# Side-chain preferences of a nanobody designed against a DUF488 protein

The target is a DUF488 domain-containing protein. The site addressed here is largely helical, with a loop and some strand residues completing it. All structures and binding effects described below come from computation, and none is an experimental observation.

Target sequence: MVKIYTAQIAKWRKCKELGVPLIDTTVKSGIKTFAPSWDIVSRVKAGTLSEVGYTEQYLAMMRVSFSNNKEEWLALLRDNEAIAIACYCTAGKFCHRYLLVDYLVKVCEHFGIAYELCGEIQ

Starting nanobody: EVQLVESGGRLVRTGGSLRLSCAASGSISSNYLMGWFRQAPGKEREVVALIFRNGRFAWHADFVKGRFTISRDNAKNTVYLQMNSLKPEDTAVYYCAALDTALSRLYWGQGTQVTVSS

Predicted complex (target, then binder):
Amino acid sequence: MVKIYTAQIAKWRKCKELGVPLIDTTVKSGIKTFAPSWDIVSRVKAGTLSEVGYTEQYLAMMRVSFSNNKEEWLALLRDNEAIAIACYCTAGKFCHRYLLVDYLVKVCEHFGIAYELCGEIQ
Amino acid sequence: EVQLVESGGRLVRTGGSLRLSCAASGSISSNYLMGWFRQAPGKEREVVALIFRNGRFAWHADFVKGRFTISRDNAKNTVYLQMNSLKPEDTAVYYCAALDTALSRLYWGQGTQVTVSS
């Protein structure tokens, strides 16, 4: 069973205190397998891509990522007792970490991996 | 086929309260990330709140934090948005959405109009 949290990167000390690995999914420093592209992040910041468009494009990226990196996705879920999916976004900003968690849950269900959704680390 | 039907939008005064409901049907609604989006005149549709299938993990946008609460009743396949301390800038069509990660798209209801008068 894997406990799944979300977190801001800034909460890394709290994650360490709780013994929960922080999984950096940011564009700049994060694991590319789970990160959005610079393209879609830039377009959202510029106002040329809506939150709806961002959602659809990020999920399309994650579908391709899963297809190409299946074992990395499964290792994340099978080899950890807990994970915190992290990005820079401040509280109250829409963020891909919530979309990624939903995708991870669906992978768990498909592959018979037990999980618990534990919420945002505060 | 997934169907989402919103209800509860109406005219209210500034400071008032309103509860929106979204009835979901089909196998997708009970197992999916769901949420509320809104679209004000002349603006792009924006996310207001999201709620995970277990109903215990939810996210709210900063512009509604402390005023709106998303909730979920999985037995009824229904998602709610409790809206308190309403402001004229909350005037919008509110859309219920369900995330289809297999198709990388959102399913939408028809929307319900919320109008907040000064």

Numbering is sequential along each chain and follows no antibody scheme. The binder meets the target through its framework and its binding loops, CDR1 to CDR3. Each trial is compared with the template, the best design so far, which is initially the starting nanobody.

## 1. R53E

Binder Arg53, in CDR2, rests on target Val105 and forms a salt bridge with Glu109, close to the like-charged Lys106. With R53E, the modelled interaction gets much weaker. No reliable pose emerges, although repulsion from target Glu109 is a plausible cause.

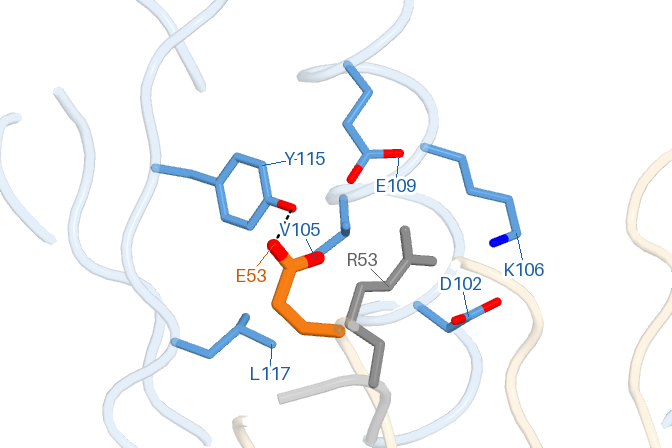
R53E near target Val105, Lys106 and Glu109, with the old side chain gray, the new one orange and target residues blue. Each close-up shows one of several predicted models, with close polar atoms joined by dashes; some don't hold up in repeat predictions, and the text doesn't count them.

## 2. R53Y+L106H

This trial replaces binder Arg53 together with Leu106, a CDR3 residue touching target Thr55. The modelled interaction weakens sharply. The binder cannot be placed with confidence, and the effects of the two replacements cannot be separated.

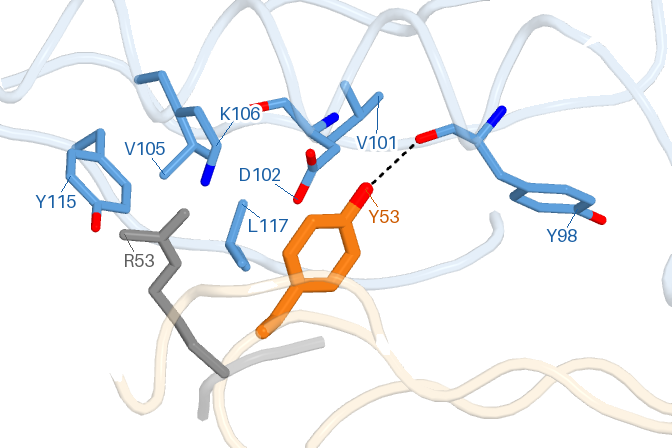
R53Y with target Asp102, Val105, Lys106 and Tyr115.

## 3. F57M

Binder Phe57, in CDR2, lies against target Thr6, Tyr98, Gly119 and Glu120. Methionine makes the modelled interaction stronger, and F57M enters the template. Met57 contacts target Leu117 and Gly119, while binder Thr101 gains a hydrogen bond to target Asp102. A flexible hydrophobic chain may settle here more easily than a rigid ring.

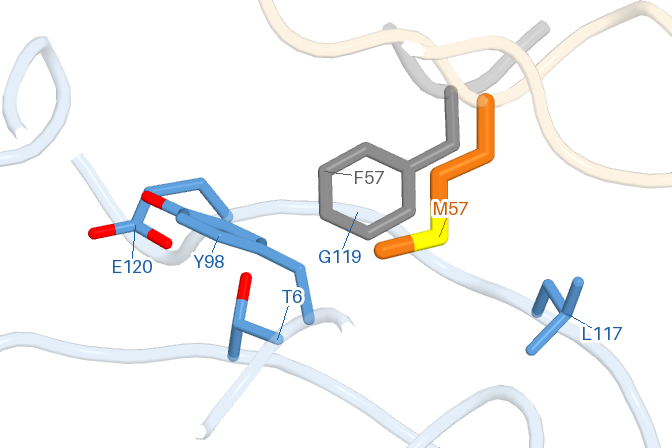
F57M among target Thr6, Tyr98, Leu117 and Gly119.

## 4. R53N

R53N substitutes a short, neutral amide for the binder arginine that reaches target Val105 and Glu109. The modelled interaction gets weaker. Asn53 makes no lasting contact, but binder Asn31 gains a hydrogen bond to target Glu109, which may partly offset the missing salt bridge.

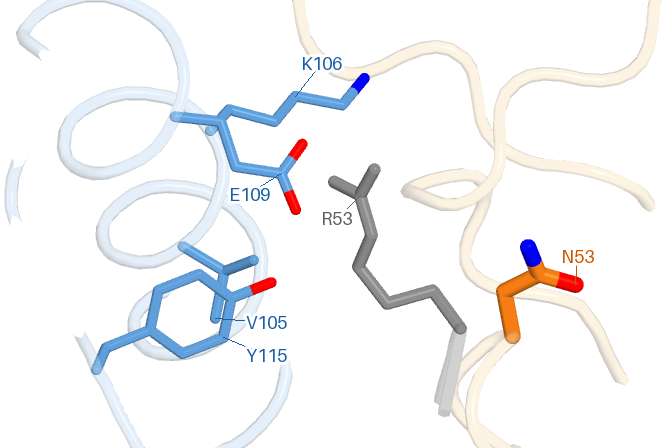
R53N beside target Val105, Lys106 and Glu109.

## 5. N54R

Binder Asn54, in CDR2, only grazes target Leu117. Arginine leaves the modelled interaction essentially unchanged, and the template stands. Arg54 forms a salt bridge with target Glu109, perhaps adding little because binder Arg53 already pairs with that carboxylate.

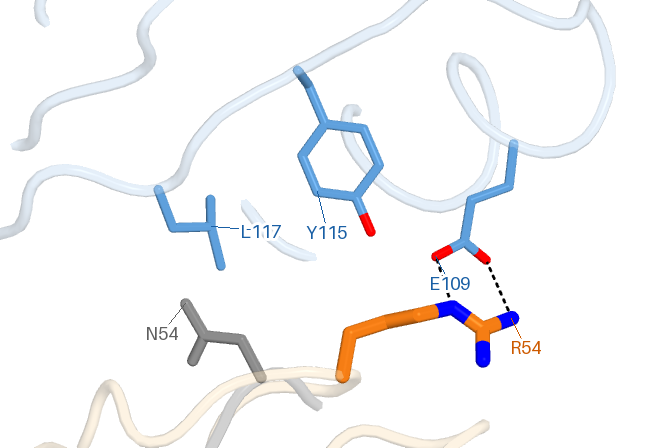
N54R with target Glu109, Tyr115 and Leu117.

## 6. L106P

Proline replaces binder Leu106, which sits against target Thr55. The result is a much weaker modelled interaction, with no dependable pose. Proline lacks the reach of leucine and constrains the backbone, so both packing and CDR3 shape may suffer.

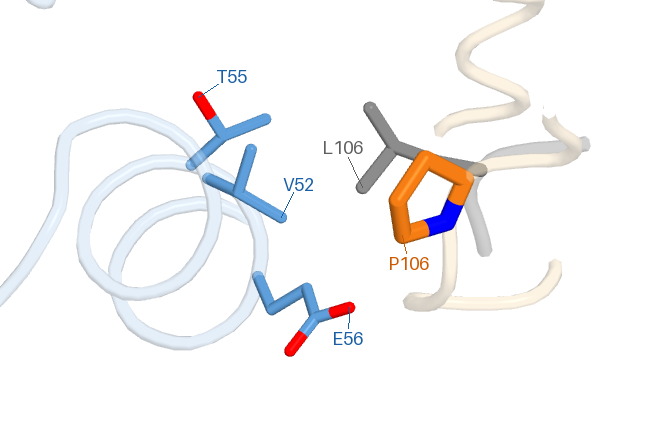
L106P near target Val52, Thr55 and Glu56.

## 7. R53Y

R53Y is now made alone, removing the binder arginine paired with target Glu109. The modelled interaction becomes far weaker, and the binder's placement is uncertain. Tyrosine is therefore damaging without L106H, possibly because it cannot supply the lost positive charge.

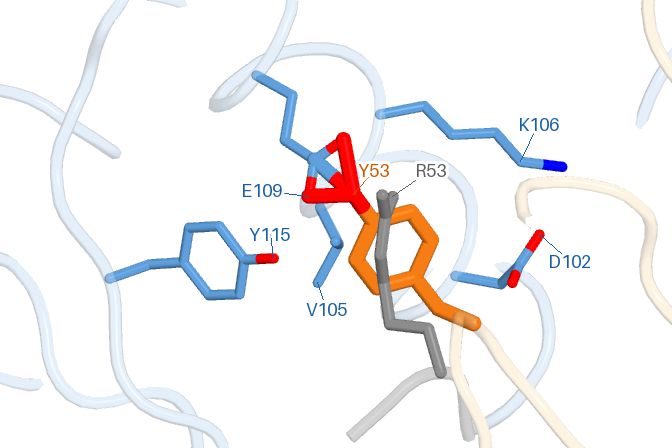
R53Y beside target Val105, Lys106 and Glu109.

## 8. F52M

Binder Phe52, in CDR2, nestles among target Tyr98, Val101, Asp102 and Leu117. Methionine weakens the modelled interaction. Met52 keeps these neighbours except Tyr98, suggesting that the phenyl ring fits this largely hydrophobic patch better than a narrow chain.

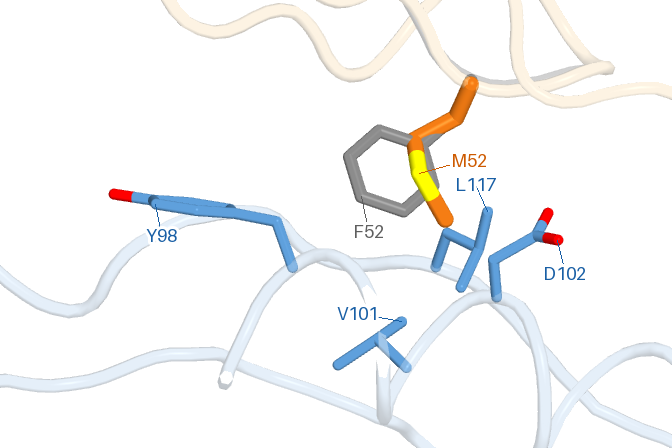
F52M among target Tyr98, Val101, Asp102 and Leu117.

## 9. Y32F+L106V

Binder Tyr32, a CDR1 residue without persistent target contact, becomes phenylalanine, and binder Leu106, beside target Thr55, becomes valine. Together they make the modelled interaction much weaker, leaving no trustworthy pose. Valine may be too short, but a structural role for the tyrosine hydroxyl cannot be excluded.

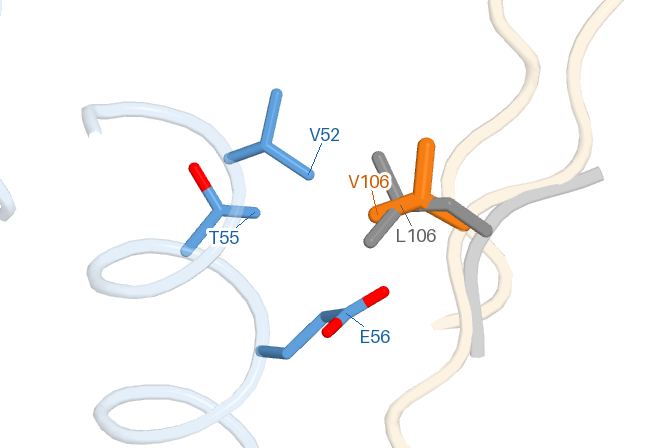
L106V with target Val52, Thr55 and Glu56.

## 10. L50W

Binder Leu50, in CDR2, leans on Phe94 in the target loop. With tryptophan there, the modelled interaction gets far weaker. Trp50 still touches Phe94, but the hydrogen bond between binder Thr101 and target Asp102 disappears. The bulky indole may shift how the binder sits.

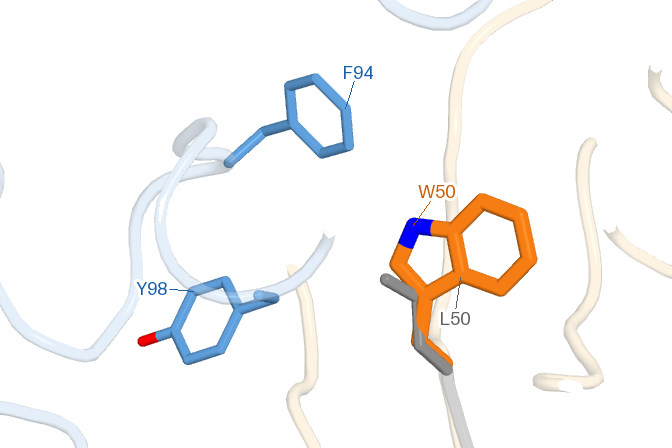
L50W beside target Phe94 and Tyr98.

## 11. L50M

L50M offers target Phe94 a side chain closer in size to the binder's leucine. The modelled interaction is weaker. Met50 retains that contact, but binder Arg53 leaves target Val105 and binder Trp59 loses its hydrogen bond to the target Ala91 backbone. The branched shape of leucine may help seat CDR2.

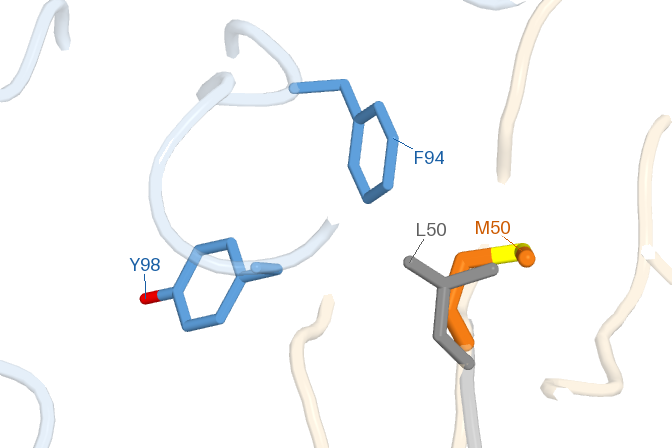
L50M beside target Phe94 and Tyr98.

## 12. N31K+R53F

Binder Asn31, in CDR1, brushes target Lys106 and Glu109, while binder Arg53 holds its salt bridge to Glu109. Replacing them with lysine and phenylalanine leaves the modelled interaction about level, so the template is kept. Lys31 takes over the salt bridge and makes a backbone hydrogen bond with target Lys106, while Phe53 lies on target Val105, Tyr115 and Leu117. Since the earlier replacements of Arg53 all do harm, a positive partner for Glu109 may matter more than its position, although neither replacement is tested alone.

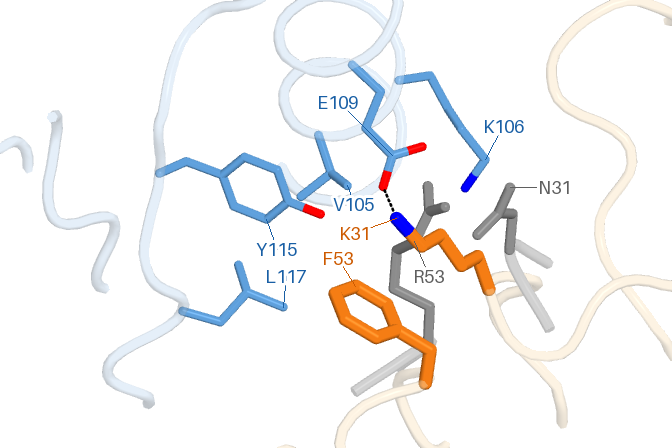
N31K+R53F with target Val105, Lys106, Glu109 and Tyr115.

## 13. S104A

Binder Ser104, in CDR3, touches target Leu59 and Ala60 and hydrogen-bonds to their backbone. With alanine, the modelled interaction gets much stronger, and S104A joins the template. Ala104 rests on Leu59 without those bonds. A helix largely satisfies its own backbone hydrogen bonds, so the hydroxyl may cost more to strip of water than it returns.

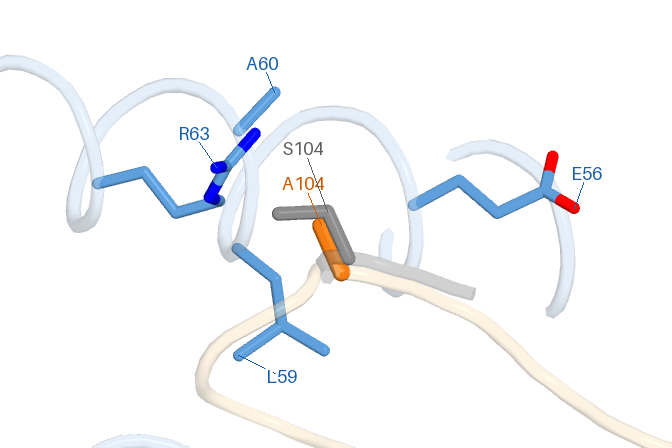
S104A near target Leu59, Ala60 and Arg63.

## 14. T101I+L103W

In the binder's CDR3, Thr101 contacts target Leu59 and Tyr103 and hydrogen-bonds to Asp102, while binder Leu103 scarcely reaches target Arg63. T101I+L103W greatly weakens the modelled interaction. Ile101 meets target Tyr103 and Lys106 without the hydrogen bond, Trp103 stays peripheral, and binder Asp100 loses its salt bridge to Lys106. The missing hydroxyl is a plausible cause, though the tryptophan may contribute.

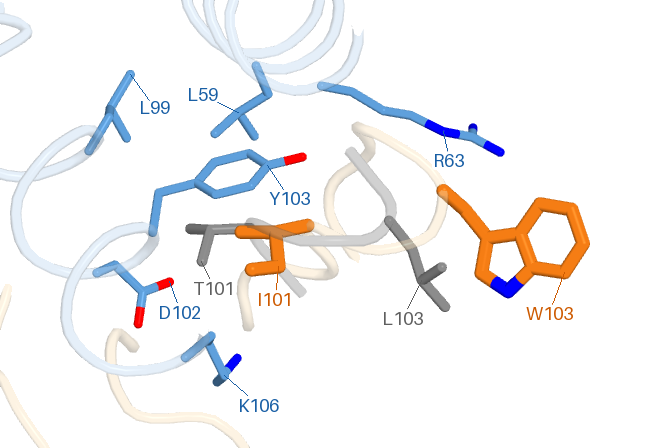
T101I+L103W with target Arg63, Asp102, Tyr103 and Lys106.

## 15. N54D+T101S

Binder Asn54, against target Leu117, becomes aspartate, and binder Thr101, bonded to target Asp102, becomes serine. The modelled interaction strengthens, and both replacements pass into the template. Each position keeps its contacts. Binder Leu99 now reaches target Thr55 and Leu59, and binder Leu106 reaches target Val52, while binder Phe52 leaves Asp102. A smaller residue at 101 may let CDR3 settle closer, but the gain belongs to the pair.

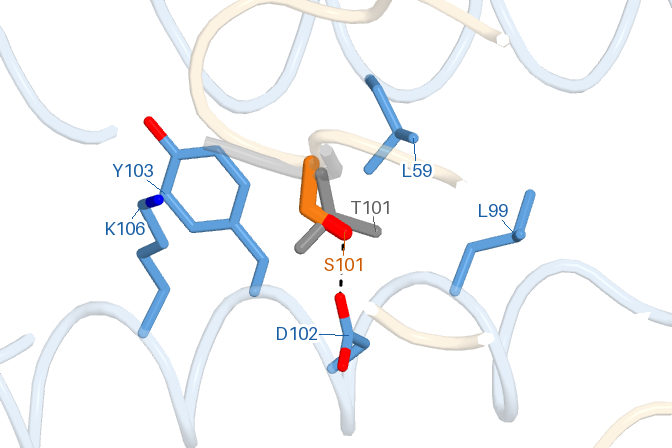
T101S among target Leu59, Asp102 and Tyr103.

## 16. F52Y+S101D

This trial adds a hydroxyl to binder Phe52, which touches target Tyr98, Val101 and Leu117, and puts aspartate in place of binder Ser101, the partner of target Asp102. A much weaker modelled interaction follows. Tyr52 hydrogen-bonds to the Tyr98 backbone. Asp101 pairs with target Lys106 but lies near the like-charged Asp102, which loses a salt bridge to binder Arg53. Charge repulsion, burial of the new hydroxyl, or both may outweigh the added bonds.

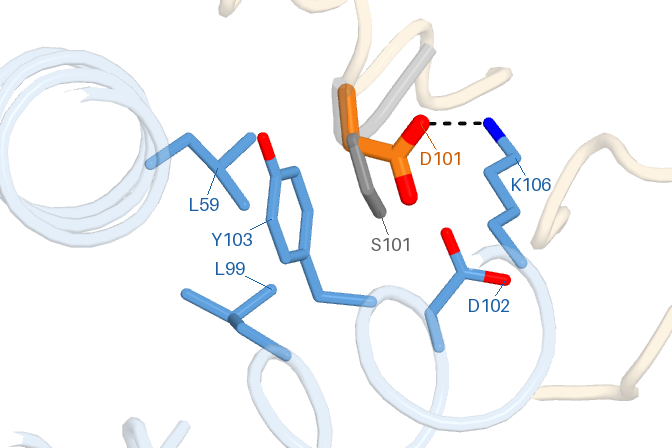
S101D near target Asp102, Tyr103 and Lys106.

## 17. F52S

F52S removes the binder ring lying on target Tyr98, Val101 and Leu117. The modelled interaction gets far weaker. Ser52 makes only glancing contact with Leu117, and a new salt bridge from binder Arg56 to target Glu116 does not compensate. The loss exceeds that with methionine, consistent with a need for hydrophobic bulk.

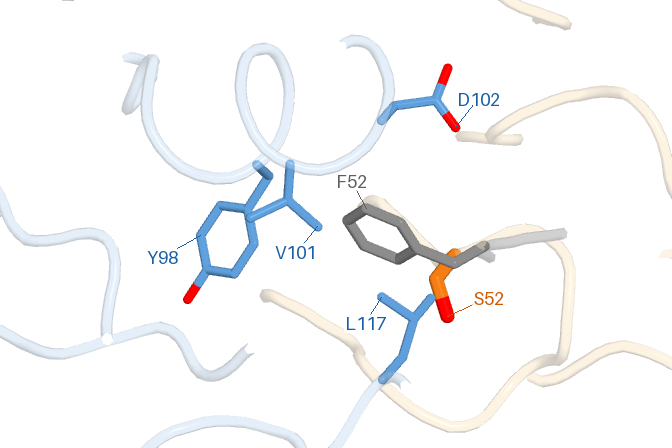
F52S among target Tyr98, Val101 and Leu117.

## 18. A102Y

Binder Ala102, in CDR3, touches target Lys106. Tyrosine makes no appreciable difference to the modelled interaction and is not carried forward. Tyr102 keeps Lys106 and adds target Arg63, and the contacts do not explain why this brings no gain.

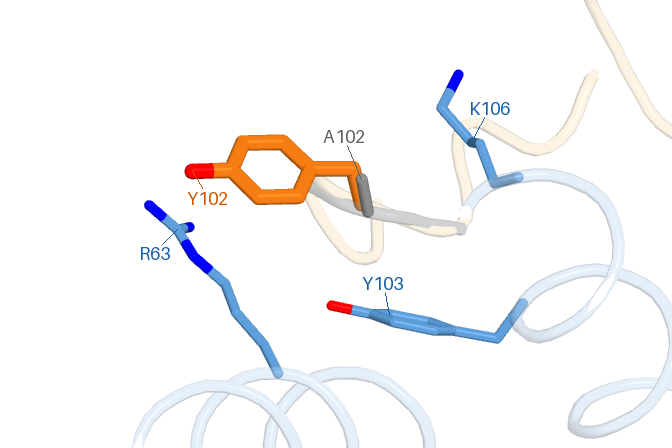
A102Y with target Arg63, Tyr103 and Lys106.

## The best design and what the target favours

The highest-ranked design carries N54D+F57M+T101S+S104A. Its modelled interaction is much stronger than that of the starting nanobody, and its interface is predicted with confidence.

Final sequence: EVQLVESGGRLVRTGGSLRLSCAASGSISSNYLMGWFRQAPGKEREVVALIFRDGRMAWHADFVKGRFTISRDNAKNTVYLQMNSLKPEDTAVYYCAALDSALARLYWGQGTQVTVSS

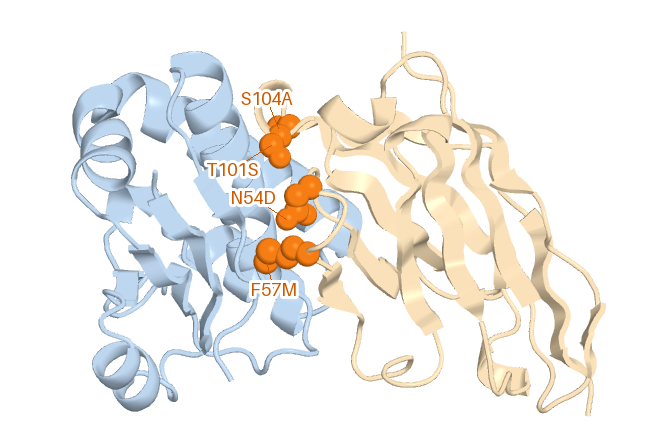
The whole final complex, with the target pale blue, the binder pale orange and side chains that differ from the start as orange spheres.

The predictions favour closely fitted hydrophobic side chains in the binder's CDR2. Leucine at 50 suits target Phe94, phenylalanine at 52 suits target Tyr98, Val101 and Leu117, and methionine outranks phenylalanine at 57. Binder Val47, Trp59 and Asp62 also engage the target loop, and binder Phe37, Arg45 and Trp108 gather around target Val52, but these positions are untested.

In the binder's CDR3, the preference is for small residues against the target helices: alanine at 104, and at 101 a hydroxyl that reaches target Asp102, with serine ranking best in company with binder Asp54. Leucine is best retained at binder position 106. Target Glu109 appears to want a positive partner, supplied by binder Arg53 or by Lys31 alongside Phe53, while an additional one brings no predicted benefit.

The models disfavour leaving target Glu109 without that partner, putting tryptophan or methionine at binder position 50, removing the ring at 52, or placing proline at 106. Isoleucine and aspartate at binder position 101 also warrant caution, although each is seen only in a paired replacement.